Side-chain swaps in a minibinder against a bacterial phosphatase-domain protein

The target was a bacterial tyrosine-specific protein phosphatase domain-containing protein.

Target sequence: MHLPMELIPIDDHERLFIGTAITDWGPIEATGIRLVIDLEDGLDGGVPTAPDRILYVYFPMRDAELPNPASLRHTAAFAAAMYRSDHKVLVHCEMGYNRSALMGGLILHELGWAGADAVTRLVERRPGALFNEVFRAYLLGLPRAIGTEGLPEPR

Starting binder sequence: NEEEDEDEVITYVKIQSDGEPPKIVFKNNKGLDPVMKKPLIEFLKAFAKESTITVEKRRKNKEKTVTIDGEDDDDEEIEEKLLKFIFDEDQ

The predicted pose of the binder on its target:
């Protein structure tokens, strides 16, 4: 493909990224990303297995209807746990507008963001993100988790 | 560098869901940070409680598989199976 590969930070600490299809693992390794969640249909090739210790999760989903919400939540919770353990996380799909933004928003929500705030951040960092109305509505409907209202993003 | 070293610690998780073929595949080389152990096990346990999961491990061109069905095992049994299967080589 001829579109450039993109890694877009969506948090306040450059530890959580959304991105496009991976065509070069070099920038991912150089950034220090330790968890990659691949939402694209088709396993990424060339995933580094040493020495970079990248943990790779394949969760293919369509850029259409919402998949099982429990599966999304389990995956977002795992990514948030990795984030809290000071690991950089990348979620990618093909173009970086809908599927990765949905999961990225869910991860932000697990980190204490209201869904509306996550949507605002996603569109700010990736103009045009969440033009899939089903994904956008799902995120917008998520209130801030109880006990985290107004708190800053975890360190 | 024949595929043996690159395949030695690759862990694959296969999740079977109604009407969808979603698969979760972990590739994990040796050196996984021990602090990731608990979150990874909780993640897999959460899926195992809602569906049948299959965990596959490749080591030196050998393939091992464990299938976990949350209807057959309680939470403690699921966690024990996952810890033993995924991490017993890293003790």
């Amino acid at each position: 493909m001829h579109l450039p590969m993109e890694l877009i930070p969506i948090d306040d600490h450059e530890r959580l990224f959304i991105g496009t299809a991976i065509t070069d693992w070099g920038p991912i390794e150089a950034t220090g990303i330790r968890l990659v969640i691949d939402l694209e249909d088709g396993l990424d090739g060339g995933v580094p297995t040493a020495p970079d210790r990248i943990l790779y999760v394949y969760f293919p989903m369509r850029d259409a209807e919402l998949p099982n919400p429990a599966s999304l939540r389990h995956t977002a919770a795992f990514a948030a746990a990795m984030y809290r353990s000071d690991h950089k996380v990348l979620v990618h799909c093909e173009m970086g507008y809908n599927r990765s933004a949905l999961m990225g928003g869910l991860i932000l929500h697990e980190l204490g963001w209201a869904g509306a705030d996550a949507v605002t951040r996603l569109v700010e960092r990736r103009p045009g993100a969440l033009f899939n109305e089903v994904f956008r509505a799902y995120l917008l409907g998520l209130p801030r988790a109880i006990g985290t209202e107004g708190l800053p993003e975890p360190r | 560098n024949e595929e043996e070293d690159e395949d030695e610690v690759i862990t694959y998780v296969k999740i079977q869901s109604d009407g969808e073929p979603p698969k979760i595949v972990f590739k994990n080389n040796k050196g996984l940070d021990p602090v990731m152990k608990k979150p990874l096990i909780e993640f897999l346990k959460a899926f195992a409680k809602e569906s049948t999961i299959t965990v596959e491990k490749r080591r030196k061109n050998k393939e091992k598989t464990v299938t976990i069905d949350g209807e057959d095992d309680d939470d403690e049994e699921i966690e024990e199976k996952l810890l033993k299967f995924i991490f017993d080589e890293d003790q």

All structures and effects described here were predicted by computation and judged at the binding interface, not measured.

The first candidate carried I24Y, which was expected to enhance affinity over the starting design. Ile24, in the binder's second strand, had only grazed the target's Val57 and Tyr58. Tyr24 lay against Tyr58 and made a backbone hydrogen bond with it, a bond that binder Val25 had supplied at the start. The pose shifted, bringing binder Lys23 onto target Phe59 and Ile10 onto Pro48, while Val25 replaced Phe26 against Leu55. The aromatic pairing may have favored a new alignment of the two strands. This design became the template, the best so far and the basis for further swaps.

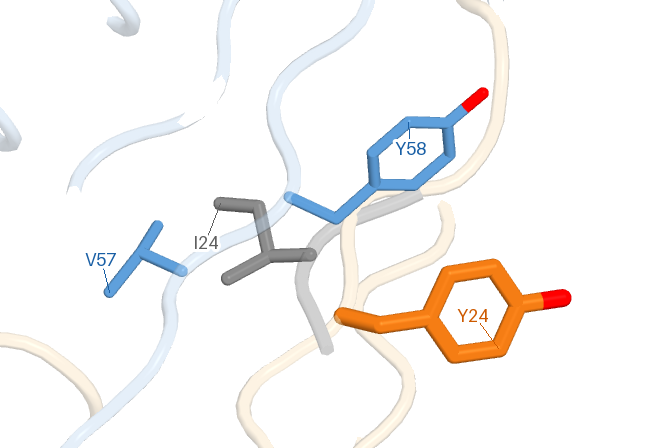
The I24Y swap, with the old side chain in gray, the new one in orange, and target Val57 and Tyr58 in blue. Each close-up shows one of several predicted models, with close polar atoms joined by dashes; the text counts only contacts that most of the models share.

The loop swap E50T was expected to leave affinity about the same. Binder Glu50 had hydrogen-bonded to target His74 in the starting design, but it had no steady partner in the template, and threonine found none either. The template was kept.

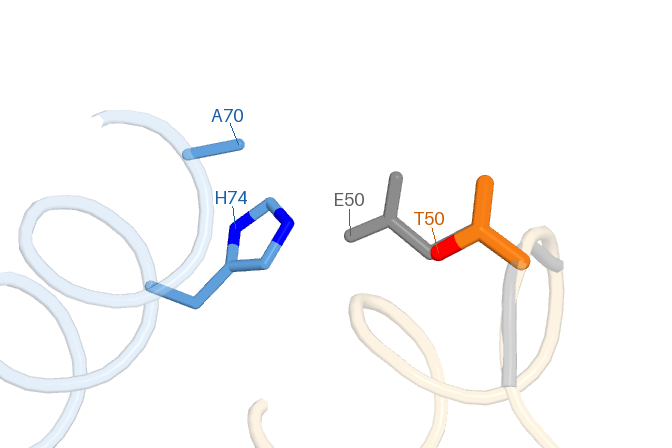
The E50T swap near target Ala70 and His74.

With F43E, a large reduction in affinity was expected. Phe43, on the binder's first helix, had rested against His74, Thr75 and Phe78 of a target helix. With glutamate there, no reliable pose emerged, so new contacts could not be assessed. Losing a broad ring and placing a charge against this partly greasy surface were probably both costly, and the swap was dropped.

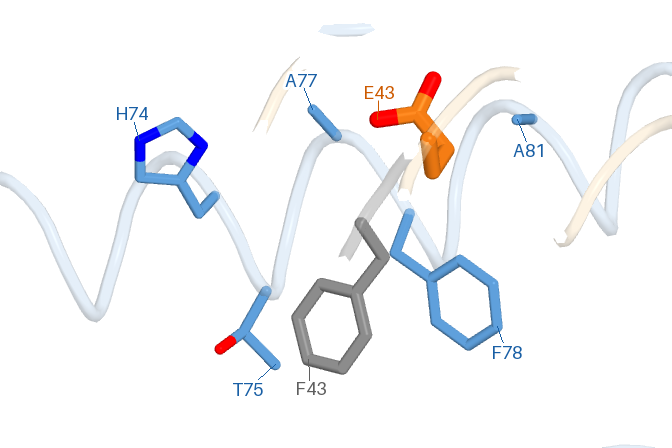
The F43E swap with target His74, Thr75, Ala77, Phe78 and Ala81.

The next candidate combined K23I, L32I and F43Y and was expected to enhance affinity. Binder Tyr43 preserved the ring's packing on target His74, Thr75 and Phe78 and added a hydrogen bond to Thr75. On the strand, Ile23 met target Phe59 as lysine had, but without a charge, while the loop residue Ile32 lost leucine's faint touch on Leu55. The new hydrogen bond and a more hydrophobic partner for Phe59 were both plausible contributors, though neither was tested alone. All three swaps entered the template.

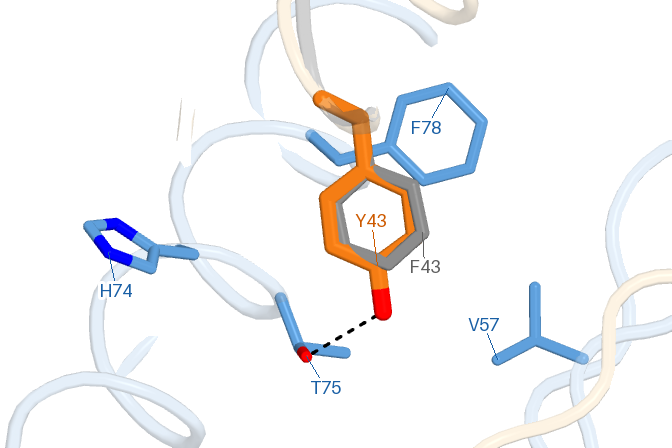
The F43Y swap with target Val57, His74, Thr75 and Phe78.

Pairing E20W with I23Y was expected to reduce affinity sharply. The binder's loop residue Glu20 had packed against target Asn68 and hydrogen-bonded to it, whereas tryptophan lay on Pro67 and Asn68 without that bond. Binder Tyr23 kept target Phe59 and also reached Ser71. The wider contact evidently did not pay, perhaps because of the missing bond or the bulk of two neighboring rings. Neither swap was kept.

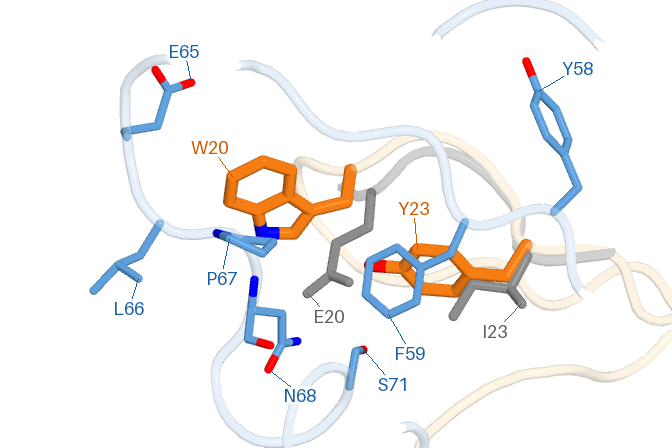
The E20W and I23Y swaps near target Phe59, Pro67, Asn68 and Ser71.

G31K, P39L and E50D together brought little expected change in affinity. In a binder loop, Lys31 reached target Asp52 and Arg53 and hydrogen-bonded through its backbone to Arg34, all residues that glycine had scarcely met. Its positive charge also sat near that of Arg53, which may have offset any benefit. On the helix, Leu39 covered target Phe78, Ala81 and Met82 just as proline had, and Asp50 remained out of contact. The template stood.

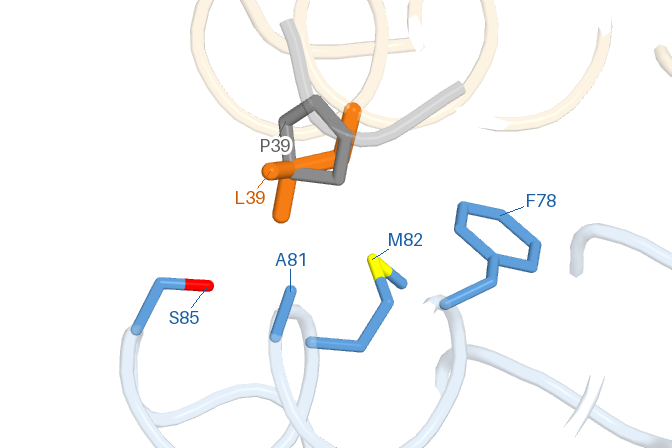
The P39L swap with target Phe78, Ala81, Met82 and Ser85.

For E89I, affinity was expected to hold roughly steady. Neither glutamate nor isoleucine at this position near the binder's C-terminus had a lasting contact with the target, so the change in charge presumably went unfelt. It was not adopted.

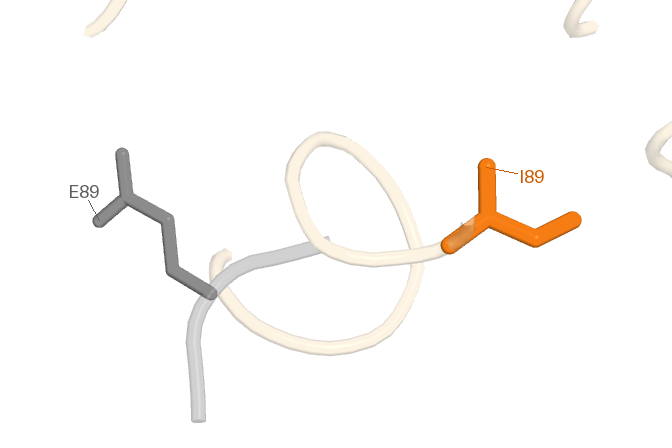
The E89I swap, with the old binder laid onto the new pose and no target residue close enough to draw.

A candidate bearing E20R and F26H was expected to reduce affinity greatly. Binder Arg20 hydrogen-bonded to target Ser71 but abandoned Asn68. On the strand, His26 retained phenylalanine's backbone bond with target Tyr56 and its packing on Val47 and Tyr56, but no longer reached Pro48. Binder Val25 also came off target Val57, and Asp33 and Val35 came off His87. Either the charge reversal or a more polar ring on a hydrophobic patch could have been responsible, and both swaps were discarded.

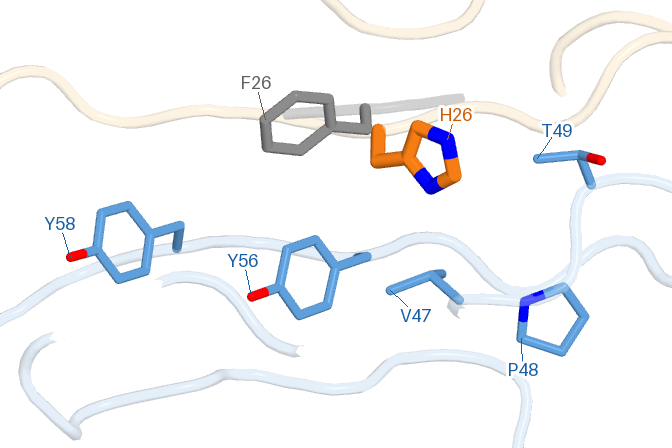
The F26H swap with target Val47, Pro48, Thr49, Tyr56 and Tyr58.

The combination of K27A, G31K and L83K left expected affinity essentially unchanged. Binder position 27 only skimmed target Leu55, whether as lysine or alanine, and position 83, on the second helix, had no steady contact in either form. Lys31 again leaned on target Asp52 and Arg53 with no net benefit, so the template was retained.

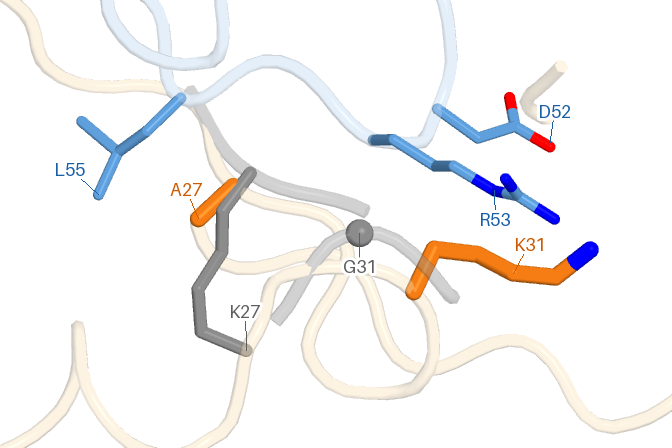
The G31K and K27A swaps near target Asp52, Arg53 and Leu55.

E50D, tried alone, was expected to make no real difference to affinity. Shortening this acidic side chain left the binder's loop without a steady partner there, as threonine had. The template did not change.

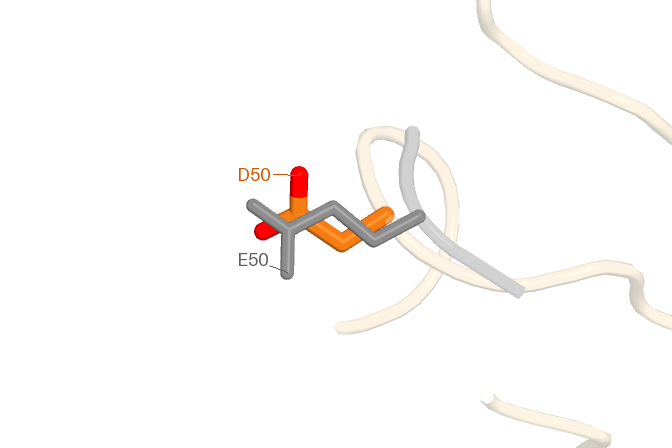
The E50D swap, with no target residue near enough to be drawn.

E20M and F47I, made together, were expected to reduce affinity. Binder Met20 spread over target Phe59, Asn68 and Ser71 but could not reproduce glutamate's hydrogen bond to Asn68. On the helix, Ile47 kept target His74 but lost the contact Phe47 had made with Ser71. Every candidate replacing Glu20 had now lost the Asn68 bond and fared worse, which hinted that the bond was useful, although a second swap was always present. This pair was set aside.

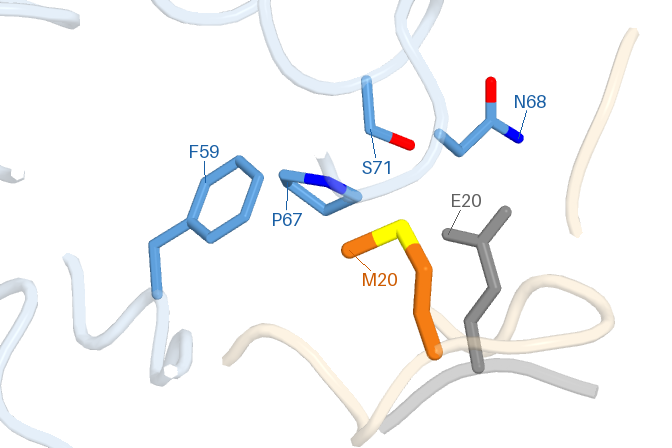
The E20M swap with target Phe59, Pro67, Asn68 and Ser71.

With P22A, P39F and A46S, expected affinity stayed close to the template's. The binder's loop position 22 remained at the fringe of target Tyr58 and Pro60. On the helix, Phe39 met the same Phe78, Ala81 and Met82 as proline, and Ser46 added a backbone hydrogen bond to target His74 while keeping alanine's packing there. Binder Val25 lost target Val57, so small gains and losses may have canceled. None of the swaps was carried forward.

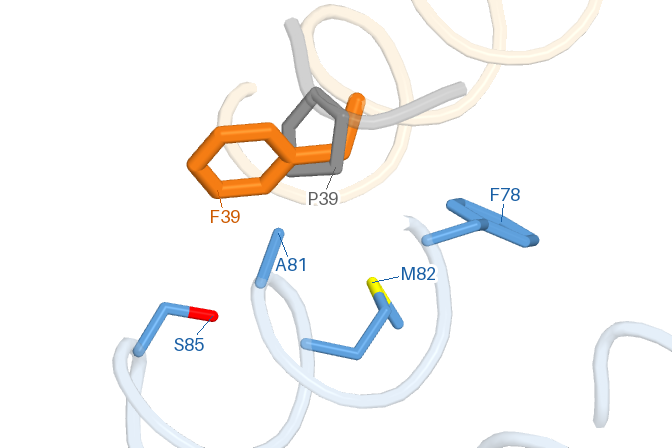
The P39F swap with target Phe78, Ala81, Met82 and Ser85.

Another candidate joined G31L, L40F and F47L, with no appreciable change in affinity expected. Binder Leu31 settled against target Arg34, Arg53 and Leu55, and on the helix Phe40 added Leu55 to leucine's contact with Phe78. Leu47, unlike the earlier isoleucine, held both target Ser71 and His74. Binder Met36, however, lost target Arg34 and His87 while gaining Leu55, suggesting that packing had been redistributed more than improved. The template stayed in place.

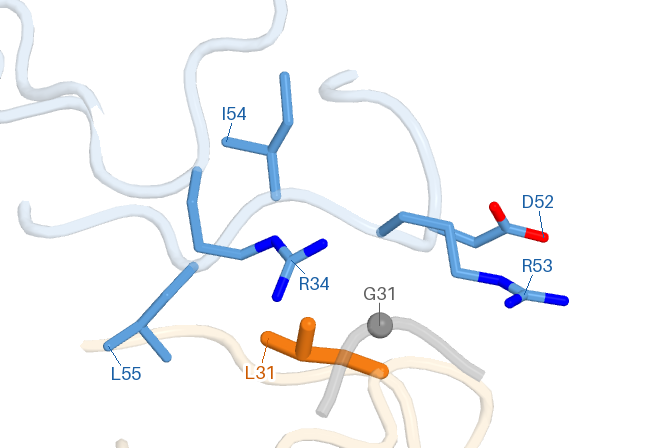
The G31L swap with target Arg34, Asp52, Arg53, Ile54 and Leu55.

V25W together with Y43S was expected to cause a steep reduction in affinity. On the binder's strand, tryptophan extended valine's contact with target Val57 to Leu55 and Phe78. Ser43 touched only Phe78, giving up His74, Thr75 and the hydrogen bond to Thr75. The result echoed F43E and pointed to a need for an aromatic ring at position 43, although the bulky Trp25 may have shared the blame. Both swaps were dropped.

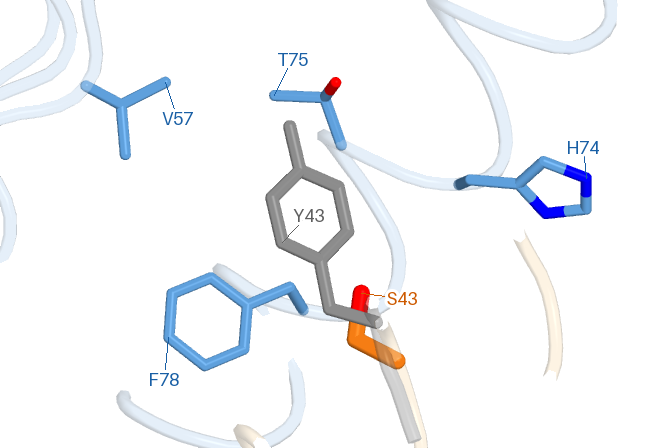
The Y43S swap with target Val57, His74, Thr75 and Phe78.

On its own, P39L was expected to have little effect on affinity. Leucine matched proline's contacts with target Phe78, Ala81 and Met82, suggesting that the compact ring already served this hydrophobic patch adequately. Binder Asp33 gained a salt bridge to target Arg34 and traded packing on His87 for a hydrogen bond, without evident advantage. The template kept its proline.

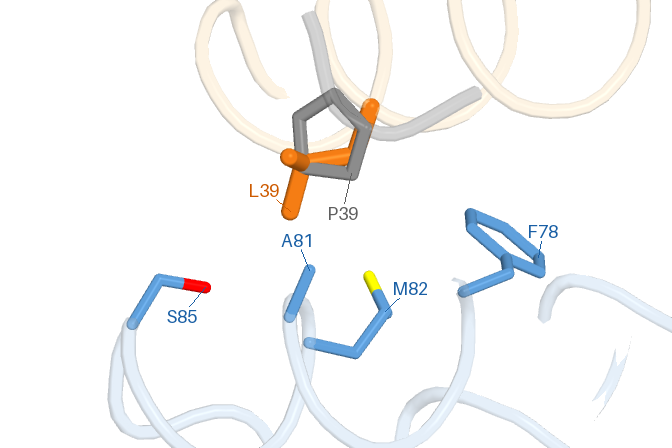
The P39L swap beside target Phe78, Ala81, Met82 and Ser85.

Affinity was expected to remain similar with K30R. The binder's loop lysine had lain against target Asp52, whereas arginine kept the positive charge but hardly reached it. That contact seemed to contribute little, and the template was unaltered.

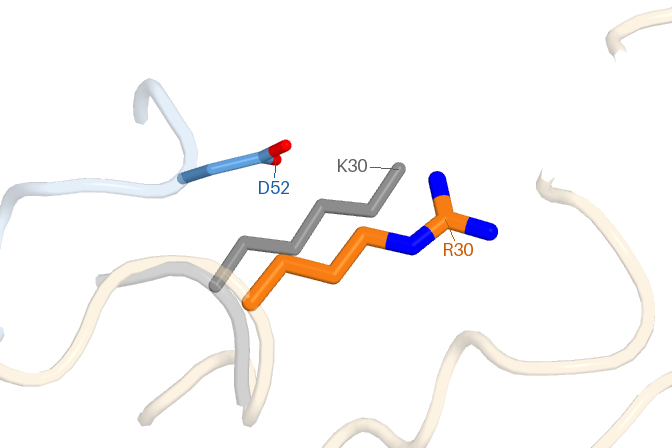
The K30R swap near target Asp52.

A candidate with F26V and E56T was expected to enhance affinity. Binder Val26 preserved the backbone hydrogen bond with target Tyr56 and the packing on Val47 and Tyr56, while giving up Pro48. Position 56, in the binder's third strand, had no steady target contact before or after. The contacts therefore did not explain the gain. Valine and threonine are both beta-branched and favor strands, so either might have steadied the binder's sheet. Since histidine had also lost Pro48, that loss alone was unlikely to explain the earlier setback. Both swaps joined the template.

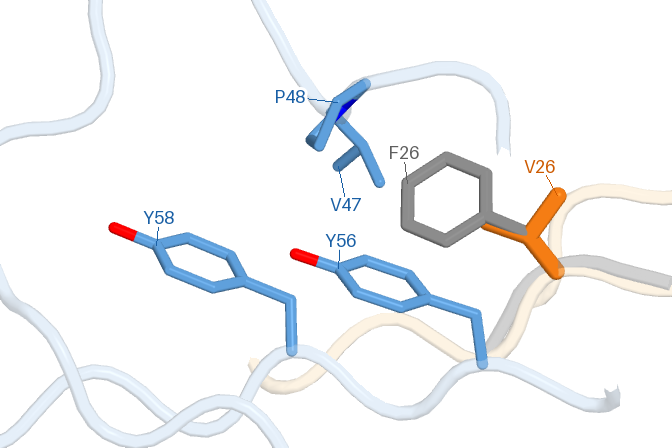
The F26V swap with target Val47, Pro48, Tyr56 and Tyr58.

On this template, G31K with P39L was expected to leave affinity much as it was. Binder Lys31 made no steady contact where glycine had brushed target Asp52 and Arg53, and Leu39 once more matched proline on Phe78, Ala81 and Met82. The salt bridge between binder Asp33 and target Arg34 reappeared, again without net benefit. Neither swap was adopted.

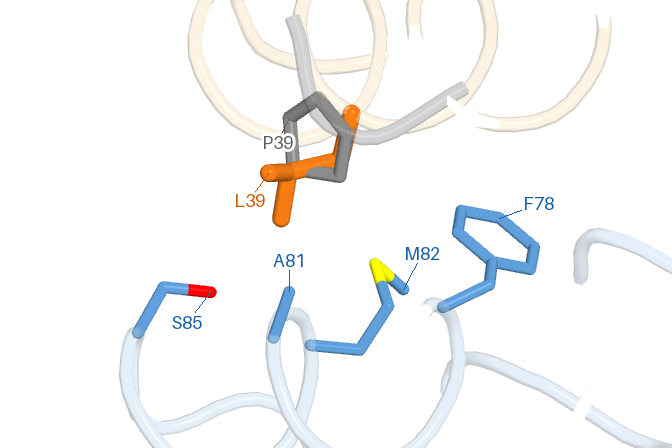
The P39L swap against target Phe78, Ala81, Met82 and Ser85.

The best design overall thus carried K23I, I24Y, F26V, L32I, F43Y and E56T. Its interface was predicted with confidence, and its expected affinity was far greater than that of the starting design.

Final binder sequence: NEEEDEDEVITYVKIQSDGEPPIYVVKNNKGIDPVMKKPLIEYLKAFAKESTITVTKRRKNKEKTVTIDGEDDDDEEIEEKLLKFIFDEDQ

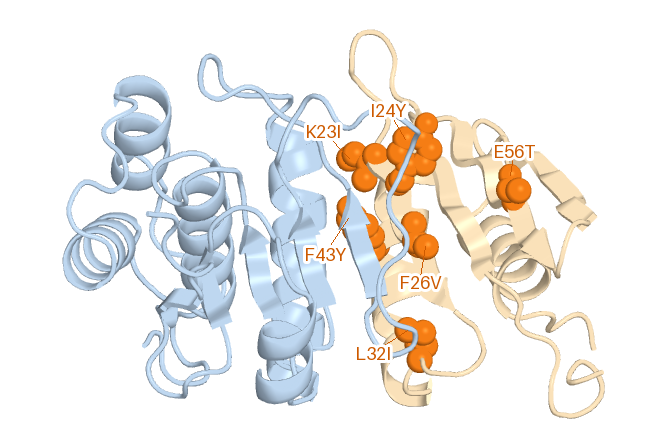
The whole final complex, with the target in pale blue, the binder in pale orange, and side chains that differ from the start as orange spheres.

The predictions favored a binder that paired a strand with the target's Leu55 to Phe59 segment and laid a helix along Ser71 to Met82. On the binder's strand, they favored tyrosine at position 24 against target Tyr58, the only gain traced to a single swap, and backbone hydrogen bonds from positions 24 and 26 to target Tyr58 and Tyr56. Modest, branched hydrophobic side chains suited the positions around it: binder Ile23 on target Phe59, Val25 on Leu55 and Val57, and Val26 on Val47 and Tyr56.

On the binder's helix, the predictions called for an aromatic ring at position 43 against target His74, Thr75 and Phe78, with tyrosine also able to hydrogen-bond to Thr75. Nonpolar side chains flanked it, with proline, leucine or phenylalanine tolerated at 39, leucine or phenylalanine at 40, and phenylalanine or leucine at 47. Binder Met36 extended this face to target Arg34, Met82 and His87. Glu20 appeared worth keeping beside target Asn68, although the final model showed only packing there.

The predictions argued most clearly against an acidic side chain at binder position 43. With less certainty, because the swaps came in pairs, they disfavored serine at 43, replacement of Glu20, large rings at 23 and 25, histidine at 26 and isoleucine at 47. Extra contacts around binder positions 31 and 33, and swaps at 30, 50 and 89, offered no expected gain in affinity.